# Mutating a minibinder against threonyl-tRNA synthetase

The target is threonyl-tRNA synthetase from Methanofollis.

Target sequence: MERDDTRKEGLIVLGCPEAPAQVSLAVHLAHGLRRSGYVPVVTGNPSARHLLAMADPEHHYIGEMLDLDRCIEDIAAGEHDYALTFVLVHRESGVSYAGTLSVVSTGRVIAVVFGKEAEVLASLIDFECEKVVAQVVHNPMPLKKAIDRVMKWDV

Starting binder sequence: PTEEDKAETRAEFRQLFEDLKEWVKEEKDPEYVRAFLRRVGYRLIHAANNGGGVEEELVKEFVEYFLN

Structure prediction before any mutation:
């Protein structure tokens, strides 16, 4: 396999800002993306982005934060491309974002599904999309471990 | 939240503490470990302040073990 010296971008789509385990998961995703040679880019509503910015005040892991609507518009128009996208799914709106991005993105899209209703939300993802699912509210570790296994970040 | 919901929350945080104790022994990036633990701590404190079944003693235990 030939090495790619050009940096690739990885997108993290934040879900509902009150999702308890989300910020820890996003920090983990950004860290794993950087170790894998991606530049992490975060999108989400302003409140979700603000909470994550407080988690990375020195900007060690996250390079850029984008407005959600603008980010999706740019992807759909073919003006930007992400090799890898993680969609954090805690409510039905996350299912909708995963569905849209599975259609408009040319890269790999993974839905990270969590919360008390994670199995129901996963069943609503009836379109072709890779999923990582754990019925956890506060504990990010089962999802972290599942993501590491899928991405081979635990080597 | 019901008393069962609160008990589930406490059990979930206890399991998280055990998982973190093992993880911090293996993870070699101290800035990443600190960032991750601070975010867990923030959510724990938030849960305690909003009556989520987290008691002050659980918060104190986390802070003393992980964030000092």
């Amino acid at each position: 396999m030939e090495r790619d010296d050009t940096r690739k971008e990885g997108l993290i789509v934040l879900g509902c800002p009150e999702a308890p385990a989300q910020v820890s998961l996003a920090v983990h995703l950004a860290h794993g993306l950087r170790r894998s040679g991606y530049v992490p880019v975060v999108t989400g509503n302003p409140s979700a982005r603000h909470l994550l910015a407080m988690a990375d005040p020195e900007h060690h892991y996250i390079g850029e934060m984008l407005d959600l609507d603008r980010c999706i518009e740019d992807i759909a128009a073919g003006e930007h491309d992400y090799a890898l996208t993680f969609v954090l799914v805690h409510r039905e709106s996350g299912v909708s974002y995963a569905g849209t991005l599975s259609v408009v993105s040319t890269g790999r899209v993974i839905a990270v599904v969590f919360g008390k209703e994670a199995e129901v939300l996963a069943s609503l993802i009836d379109f072709e999309c890779e999923k990582v699912v754990a019925q956890v509210v506060h504990n990010p570790m089962p999802l972290k471990k599942a993501i590491d296994r899928v991405m081979k970040w635990d080597v | 939240p019901t008393e069962e919901d609160k008990a589930e929350t406490r059990a979930e945080f206890r399991q998280l503490f055990e998982d973190l104790k093992e993880w911090v022994k293996e993870e070699k990036d101290p800035e990443y470990v600190r960032a991750f633990l601070r975010r867990v701590g923030y959510r724990l404190i938030h849960a305690a302040n909003n009556g989520g079944g987290v008691e002050e003693e659980l918060v104190k235990e986390f802070v003393e073990y992980f964030l000092n």

Every structure and outcome here is a model's prediction of the interface, and none is a laboratory measurement.

Design 1. Q: What happens when the starting binder takes Phe13 to Met and Gln15 to Val in helix 1, plus Glu31 to Lys in helix 2? A: Predicted affinity falls sharply, so the start remains the incumbent, the best design so far. Originally, Phe13 rests on the target's His138, Gln15 grazes its Asn139, and Glu31 hydrogen bonds to its His60. The mutant cannot be placed reliably on the target, and the loss cannot be assigned to any one mutation.

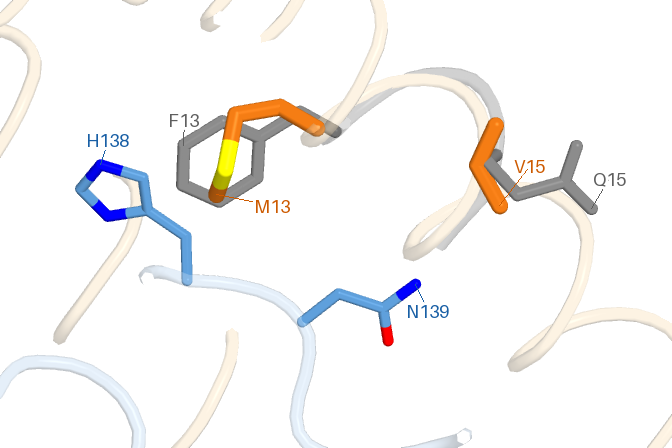
Gln15 to Val and Phe13 to Met are laid onto the incumbent's pose, with old side chains gray, new ones orange, and target His138 and Asn139 blue. These views use one predicted model apiece and draw its polar contacts as dashes; the discussion ignores those that don't recur across predictions.

Design 2. Q: What does Leu16 to His do in the binder's first helix? A: It lowers predicted affinity. Leu16 lies against target Asn139 and Pro140, and with histidine the model finds no dependable binding arrangement. A polar ring probably suits the proline's hydrocarbon surface less well than leucine does.

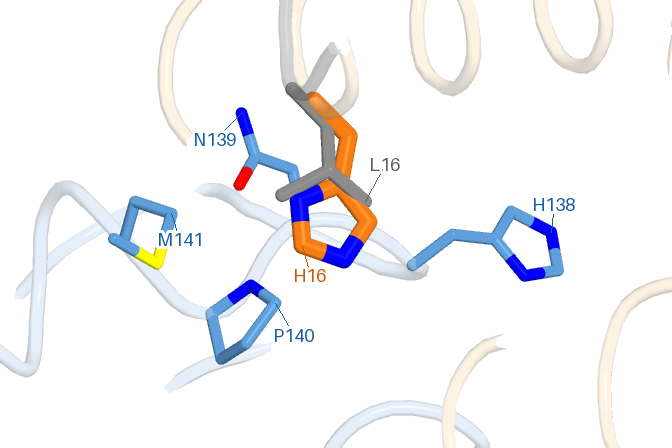
Leu16 to His is shown beside target His138, Asn139, Pro140 and Met141.

Design 3. Q: How does the binder respond to Glu12 to Val, also in helix 1? A: Predicted affinity drops steeply. Glu12 lies along the target loop from Val136 to Asn139, hydrogen bonding to the backbone at Val137, His138 and Asn139. Valine's short, nonpolar side chain cannot make those bonds, which may be why this design has no well-defined position on the target.

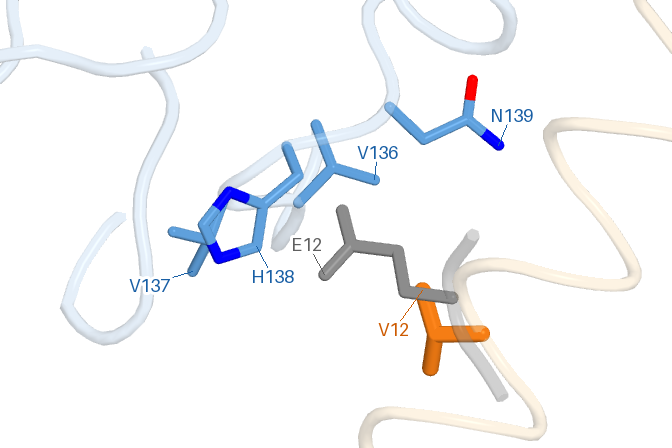
Glu12 to Val is overlaid on the incumbent's pose, next to target Val136 through Asn139.

Design 4. Q: Does Arg39 to Lys, in the binder's second helix, make a difference? A: Predicted affinity is about the same, and the incumbent stays. Both side chains touch target Val23, Ser24, Val27 and Ala55, and both hydrogen bond to that alanine's backbone. One long, positive residue seems to stand in for the other.

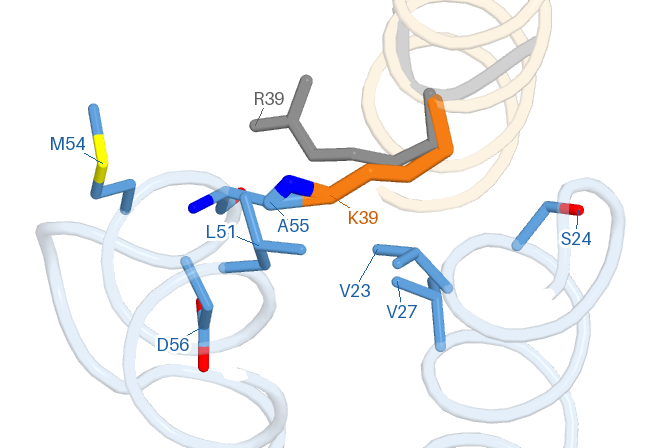
Arg39 to Lys appears among target residues including Val23, Ser24, Val27 and Ala55.

Design 5. Q: What if the binder takes three aromatic residues at once, through Glu12 to Phe, Leu16 to Tyr and Arg39 to Phe? A: Predicted affinity falls. The original residues reach both the target loop around His138 and the helix bearing Val23, whereas the mutant's placement is too uncertain to show contacts. Losing the glutamate's hydrogen bonds is a plausible cause, though either of the other rings could contribute.

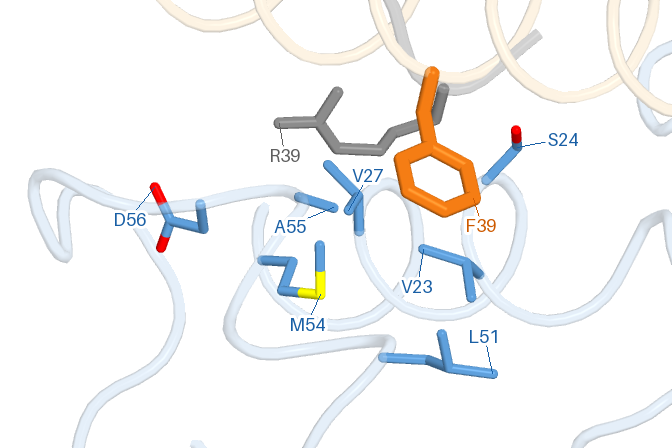
Arg39 to Phe is drawn with nearby target residues, including Val23, Ser24, Val27 and Ala55.

Design 6. Q: How does the binder fare with Glu12 to Asp, which keeps the negative charge? A: Its predicted affinity goes down. The model no longer settles on a clear complex. Aspartate is one carbon shorter than glutamate, so the bonds to the target backbone from Val137 to Asn139 probably depend on reach as well as chemistry.

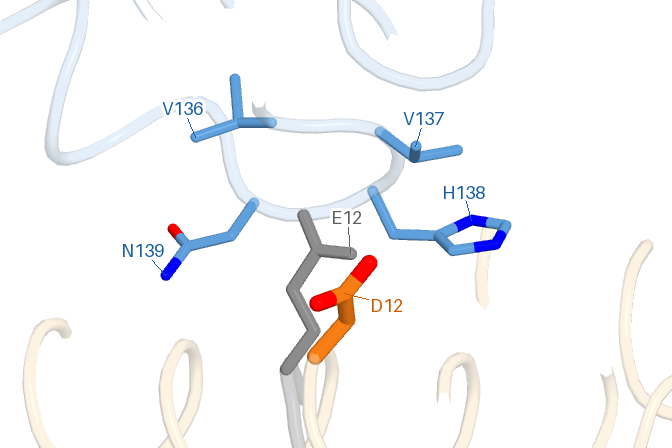
Glu12 to Asp is shown with target Val136, Val137, His138 and Asn139.

Design 7. Q: What comes of His46 to Phe, farther along the binder's second helix? A: Predicted affinity hardly moves, and the mutation is not kept. Neither ring makes a lasting contact with the target, which fits the outcome. Elsewhere, binder Phe36 loses touch with target Lys144 at no evident cost.

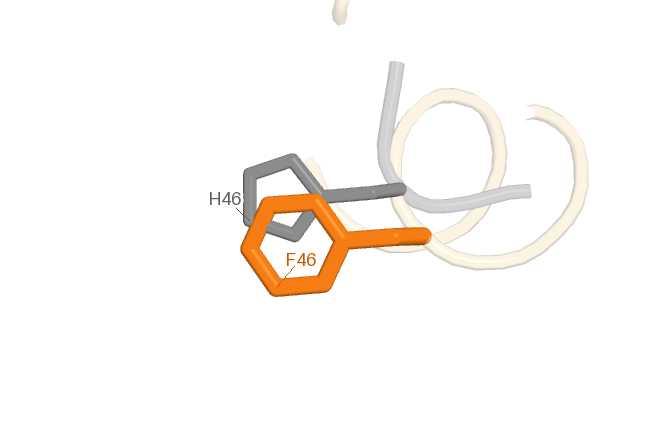
His46 to Phe is shown with no target residue close enough to draw.

Design 8. Q: What is the combined effect of Asp19 to Val, Tyr32 to Phe and Arg43 to Leu across the binder's first two helices? A: The result is a large fall in predicted affinity. In the incumbent, Asp19 forms a salt bridge with target Lys145, Tyr32 hydrogen bonds to target His28, and Arg43 bonds to the backbone of target Pro20. All three polar groups disappear together, and no trustworthy complex emerges to suggest which loss matters most.

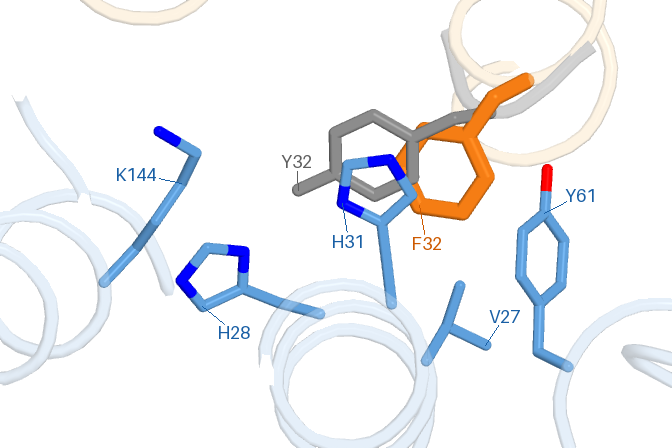
Tyr32 to Phe is laid onto the incumbent's pose among target Val27, His28, His31, Tyr61 and Lys144.

Design 9. Q: What does Arg39 to Ala do in the binder's second helix? A: Predicted affinity rises sharply, and this design becomes the incumbent. Alanine still touches target Val23 and Ser24 but gives up arginine's contacts with Val27 and Ala55, including the hydrogen bond. Nearby, binder Ala35 now meets target Val27, binder Glu31 leans on target His60, and binder Asp29 bonds to target Tyr61. Since lysine makes little difference here, the likely benefit is small size, which may let the helix seat more closely.

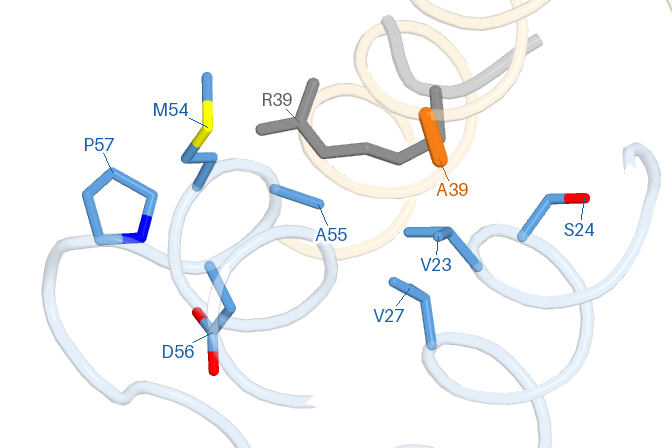
Arg39 to Ala is seen with target residues including Val23, Ser24, Val27 and Ala55.

Design 10. Q: With Ala39 in place, how does the binder take Leu16 to Phe, Tyr32 to Phe and Arg43 to Phe? A: Predicted affinity declines. Phe16 adds a contact with target Met141 and Phe43 with target Ala19, while Phe32 keeps its packing but loses the hydrogen bond to target His28. Among other shifts, the salt bridge from binder Asp5 to target Lys116 disappears. The added packing may not repay the lost polar contacts, but the mutations' separate effects are unknown.

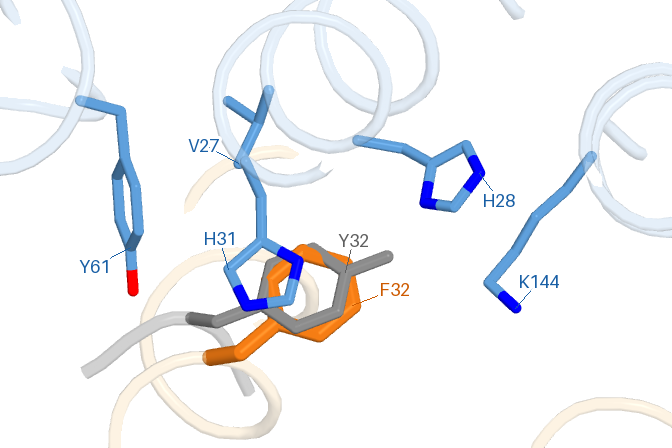
Tyr32 to Phe is shown among target Val27, His28, His31, Tyr61 and Lys144.

Design 11. Q: Does Tyr42 to Leu, in the binder's second helix, change anything? A: Predicted affinity holds roughly level, so the tyrosine stays. Leucine keeps the contact with target Met54 and adds target Ala55, while binder Ala35 slips away from target Val27. This nonpolar patch apparently has no particular need for an aromatic ring.

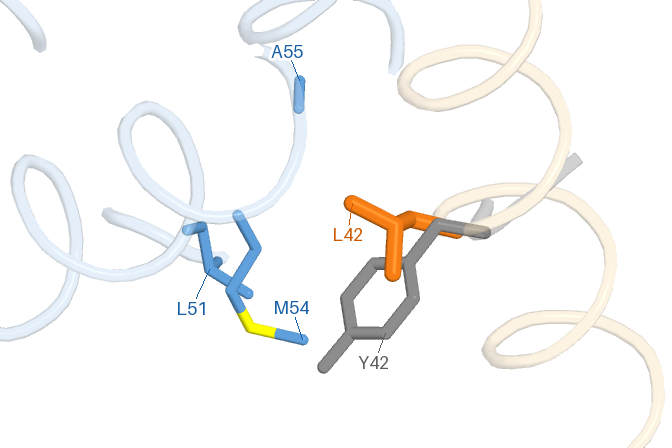
Tyr42 to Leu appears beside target Leu51, Met54 and Ala55.

Design 12. Q: What about Asp29 to Trp, in the loop between the binder's first two helices? A: There is little change in predicted affinity, and the incumbent stands. Aspartate hydrogen bonds to target His31 and Tyr61, whereas tryptophan lies against target His31 and Arg35. Trading polar bonds for a broad ring surface seems to come out even.

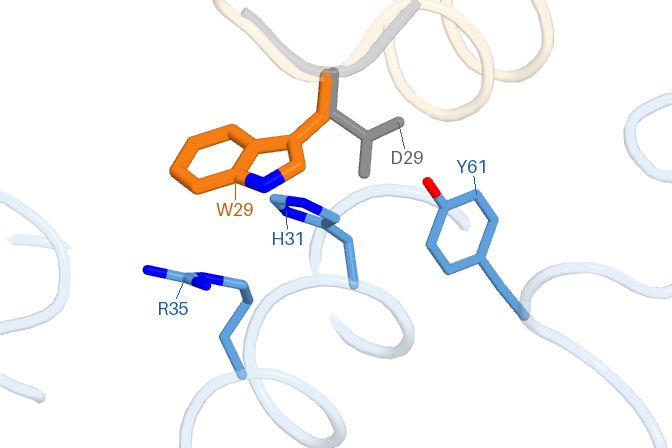
Asp29 to Trp is drawn with target His31, Arg35 and Tyr61.

Design 13. Q: What follows from Arg43 to Asp, a charge reversal in the binder's second helix? A: A large rise in predicted affinity makes this the new incumbent. Arginine only rests on target Pro20. Aspartate tucks against target Ala21 and Val23, and hydrogen bonds to the target backbone at Gln22, Val23 and Ser24, as well as to that serine's side chain. These residues begin a helix, where exposed backbone NH groups welcome a negative charge, so aspartate probably acts as a helix cap. Binder Ala39 also gains contact with target Val27, and binder His46 with target Leu51, though a few contacts elsewhere lapse.

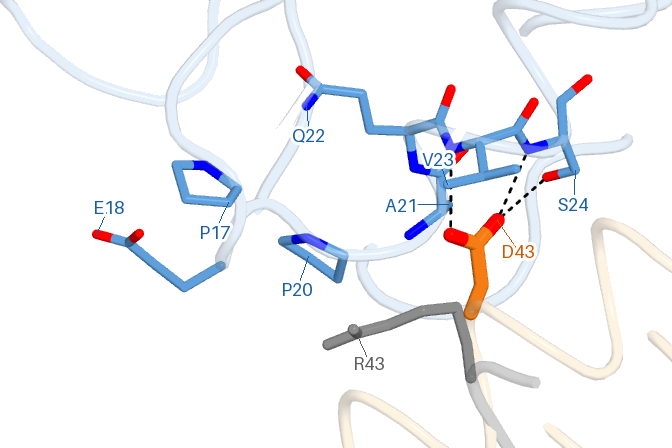
Arg43 to Asp is shown with target residues including Pro20, Ala21, Gln22, Val23 and Ser24.

Design 14. Q: On a binder now carrying Ala39 and Asp43, what does Ala35 to Val do in helix 2? A: It leaves predicted affinity about where it is, and is not adopted. Valine retains the contact with target Tyr61 and reaches target His60, while binder Arg38 gains a salt bridge with target Glu58. There seems to be room for the larger residue, but the extra contacts bring no clear benefit.

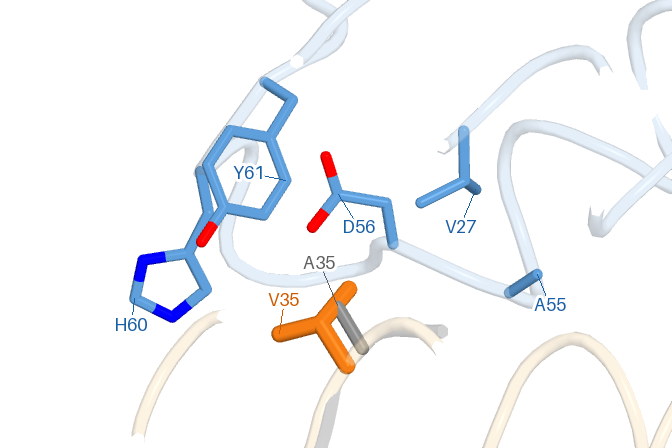
Ala35 to Val is seen among target Val27, Ala55, Asp56, His60 and Tyr61.

Design 15. Q: How does Glu12 to Gly play out in the incumbent's first helix? A: Predicted affinity falls. Glutamate's hydrogen bonds to the backbone of target Val137, His138 and Asn139 vanish, and glycine only brushes the last of these. That loss is the likeliest explanation, although glycine's flexibility may also loosen the helix.

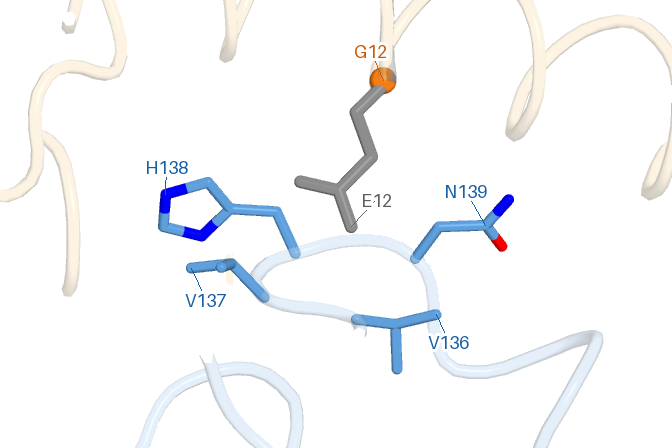
Glu12 to Gly appears alongside target Val136 through Asn139.

Design 16. Q: What happens with Glu31 to Asp, Phe36 to Asn and Asp43 to Arg, all in the binder's second helix? A: Predicted affinity falls a long way. Asp31 touches target His60 without the former hydrogen bond. Asn36 bonds to target Lys144 but gives up the ring's packing against target Ser24, His28, Met141 and Lys144. Arg43 returns to target Pro20, abandoning the helix cap. Undoing design 13 probably explains part of the fall, and the other mutations' shares are unresolved.

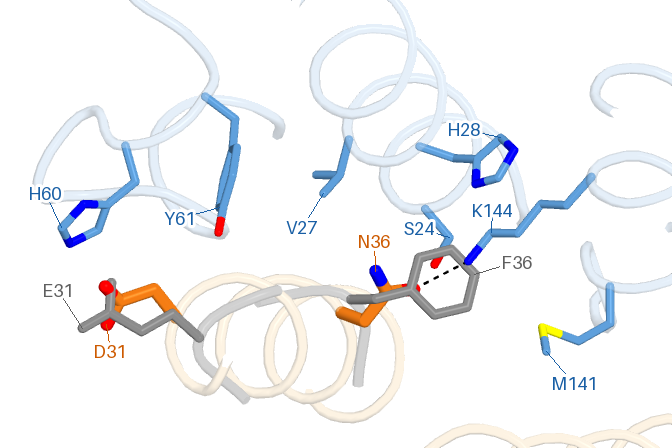
Phe36 to Asn and Glu31 to Asp are shown with target residues including Ser24, His28, His60, Met141 and Lys144.

Design 17. Q: What follows from Glu12 to Lys, a charge reversal in the binder's first helix? A: This design has lower predicted affinity than the incumbent. Lysine finds no stable partner on the target, and binder Asp5 and Glu8 lose their salt bridges to target Lys116. A new bond from binder His46 to the backbone of target Pro17 does not compensate. The target loop around His138 appears to want a hydrogen bond acceptor, which lysine's charged tip cannot supply.

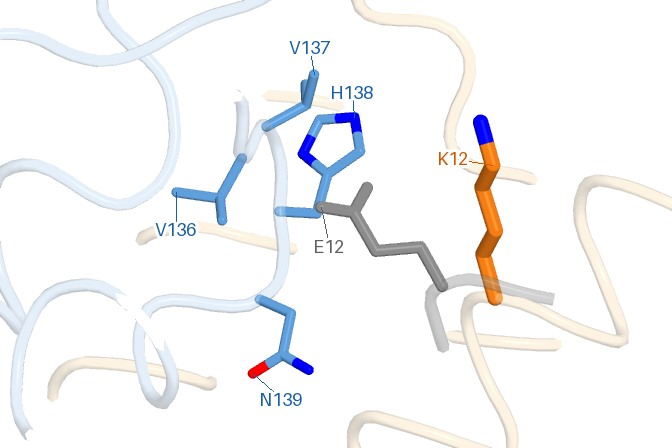
Glu12 to Lys is drawn next to target Val136, Val137, His138 and Asn139.

Design 18. Q: How does the binder fare with Phe13 to Val in helix 1, plus Ala35 to Val and Tyr42 to Ile in helix 2? A: Predicted affinity rises, and all three pass into the new incumbent. Val13 touches target His138, which Phe13 no longer holds steadily. Val35 adds target Val27 and Asp56 to its Tyr61 contact, and Ile42 adds target Val23 to Met54 and Ala55. Ala35 to Val alone makes little difference, so the gain presumably involves one or both of the others, or the combination.

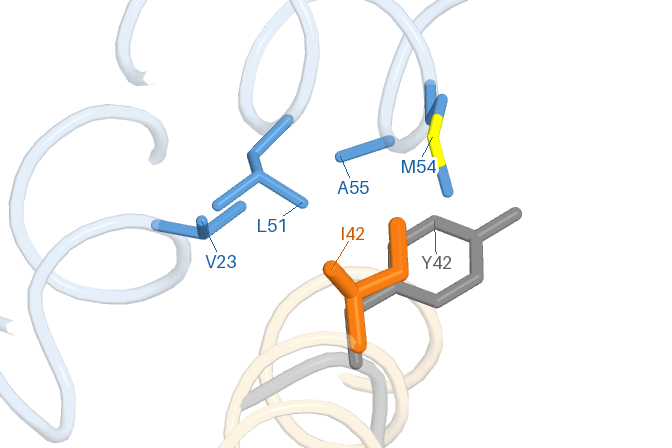
Tyr42 to Ile is shown among target Val23, Leu51, Met54 and Ala55.

Design 19. Q: What does Asp19 to Thr do in the binder's first helix? A: Predicted affinity is essentially unchanged, and the aspartate stays. Threonine keeps the packing against target Met141 but loses the hydrogen bond to target Asn139, suggesting that this bond contributes little.

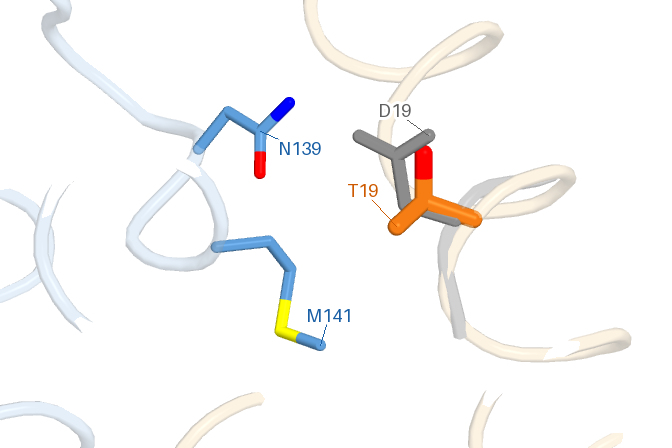
Asp19 to Thr appears with target Asn139 and Met141.

The best design overall is design 18, with predicted affinity far above that of the start. It carries Phe13 to Val, Ala35 to Val, Arg39 to Ala, Tyr42 to Ile and Arg43 to Asp.

Final binder sequence: PTEEDKAETRAEVRQLFEDLKEWVKEEKDPEYVRVFLRAVGIDLIHAANNGGGVEEELVKEFVEYFLN

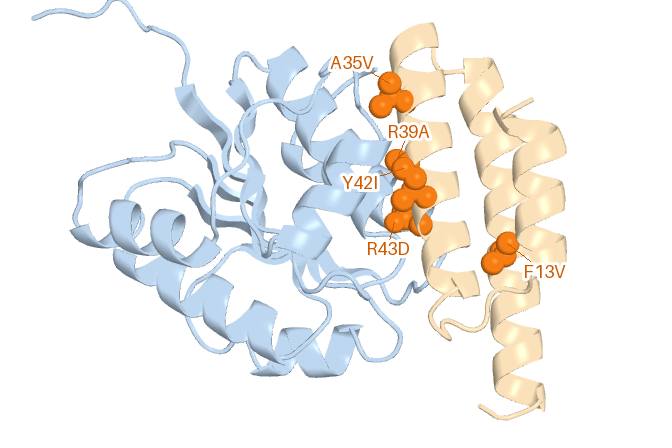
The whole final complex is shown with the target pale blue, the binder pale orange, and side chains that differ from the start as orange spheres.

The predictions favor a binder that meets this target's backbone with two acidic side chains. Binder Asp43 appears to cap the target helix beginning at Gln22, while binder Glu12 holds the target loop from Val137 to Asn139. Charge alone seems insufficient at position 12, since aspartate lowers predicted affinity, as do valine, glycine and lysine.

Along helix 2, the predictions favor a small residue at binder position 39, where alanine fits against target Val23, Ser24 and Val27. Branched nonpolar residues at binder positions 13, 35 and 42 help as a set. Leucine is preferred to histidine at binder position 16, beside target Pro140. Binder Tyr32 and Phe36 make broad contacts around target His28 and look worth keeping, although they change only alongside other mutations. Binder Leu20 and Trp23 cover target Met141 but remain untested.

Binder positions 19, 29 and 46 each tolerate the single substitution tried, with no clear gain. What the predictions chiefly discourage is replacing the binder's Glu12, leaving a long, positive side chain at its position 39, or putting arginine in place of its Asp43.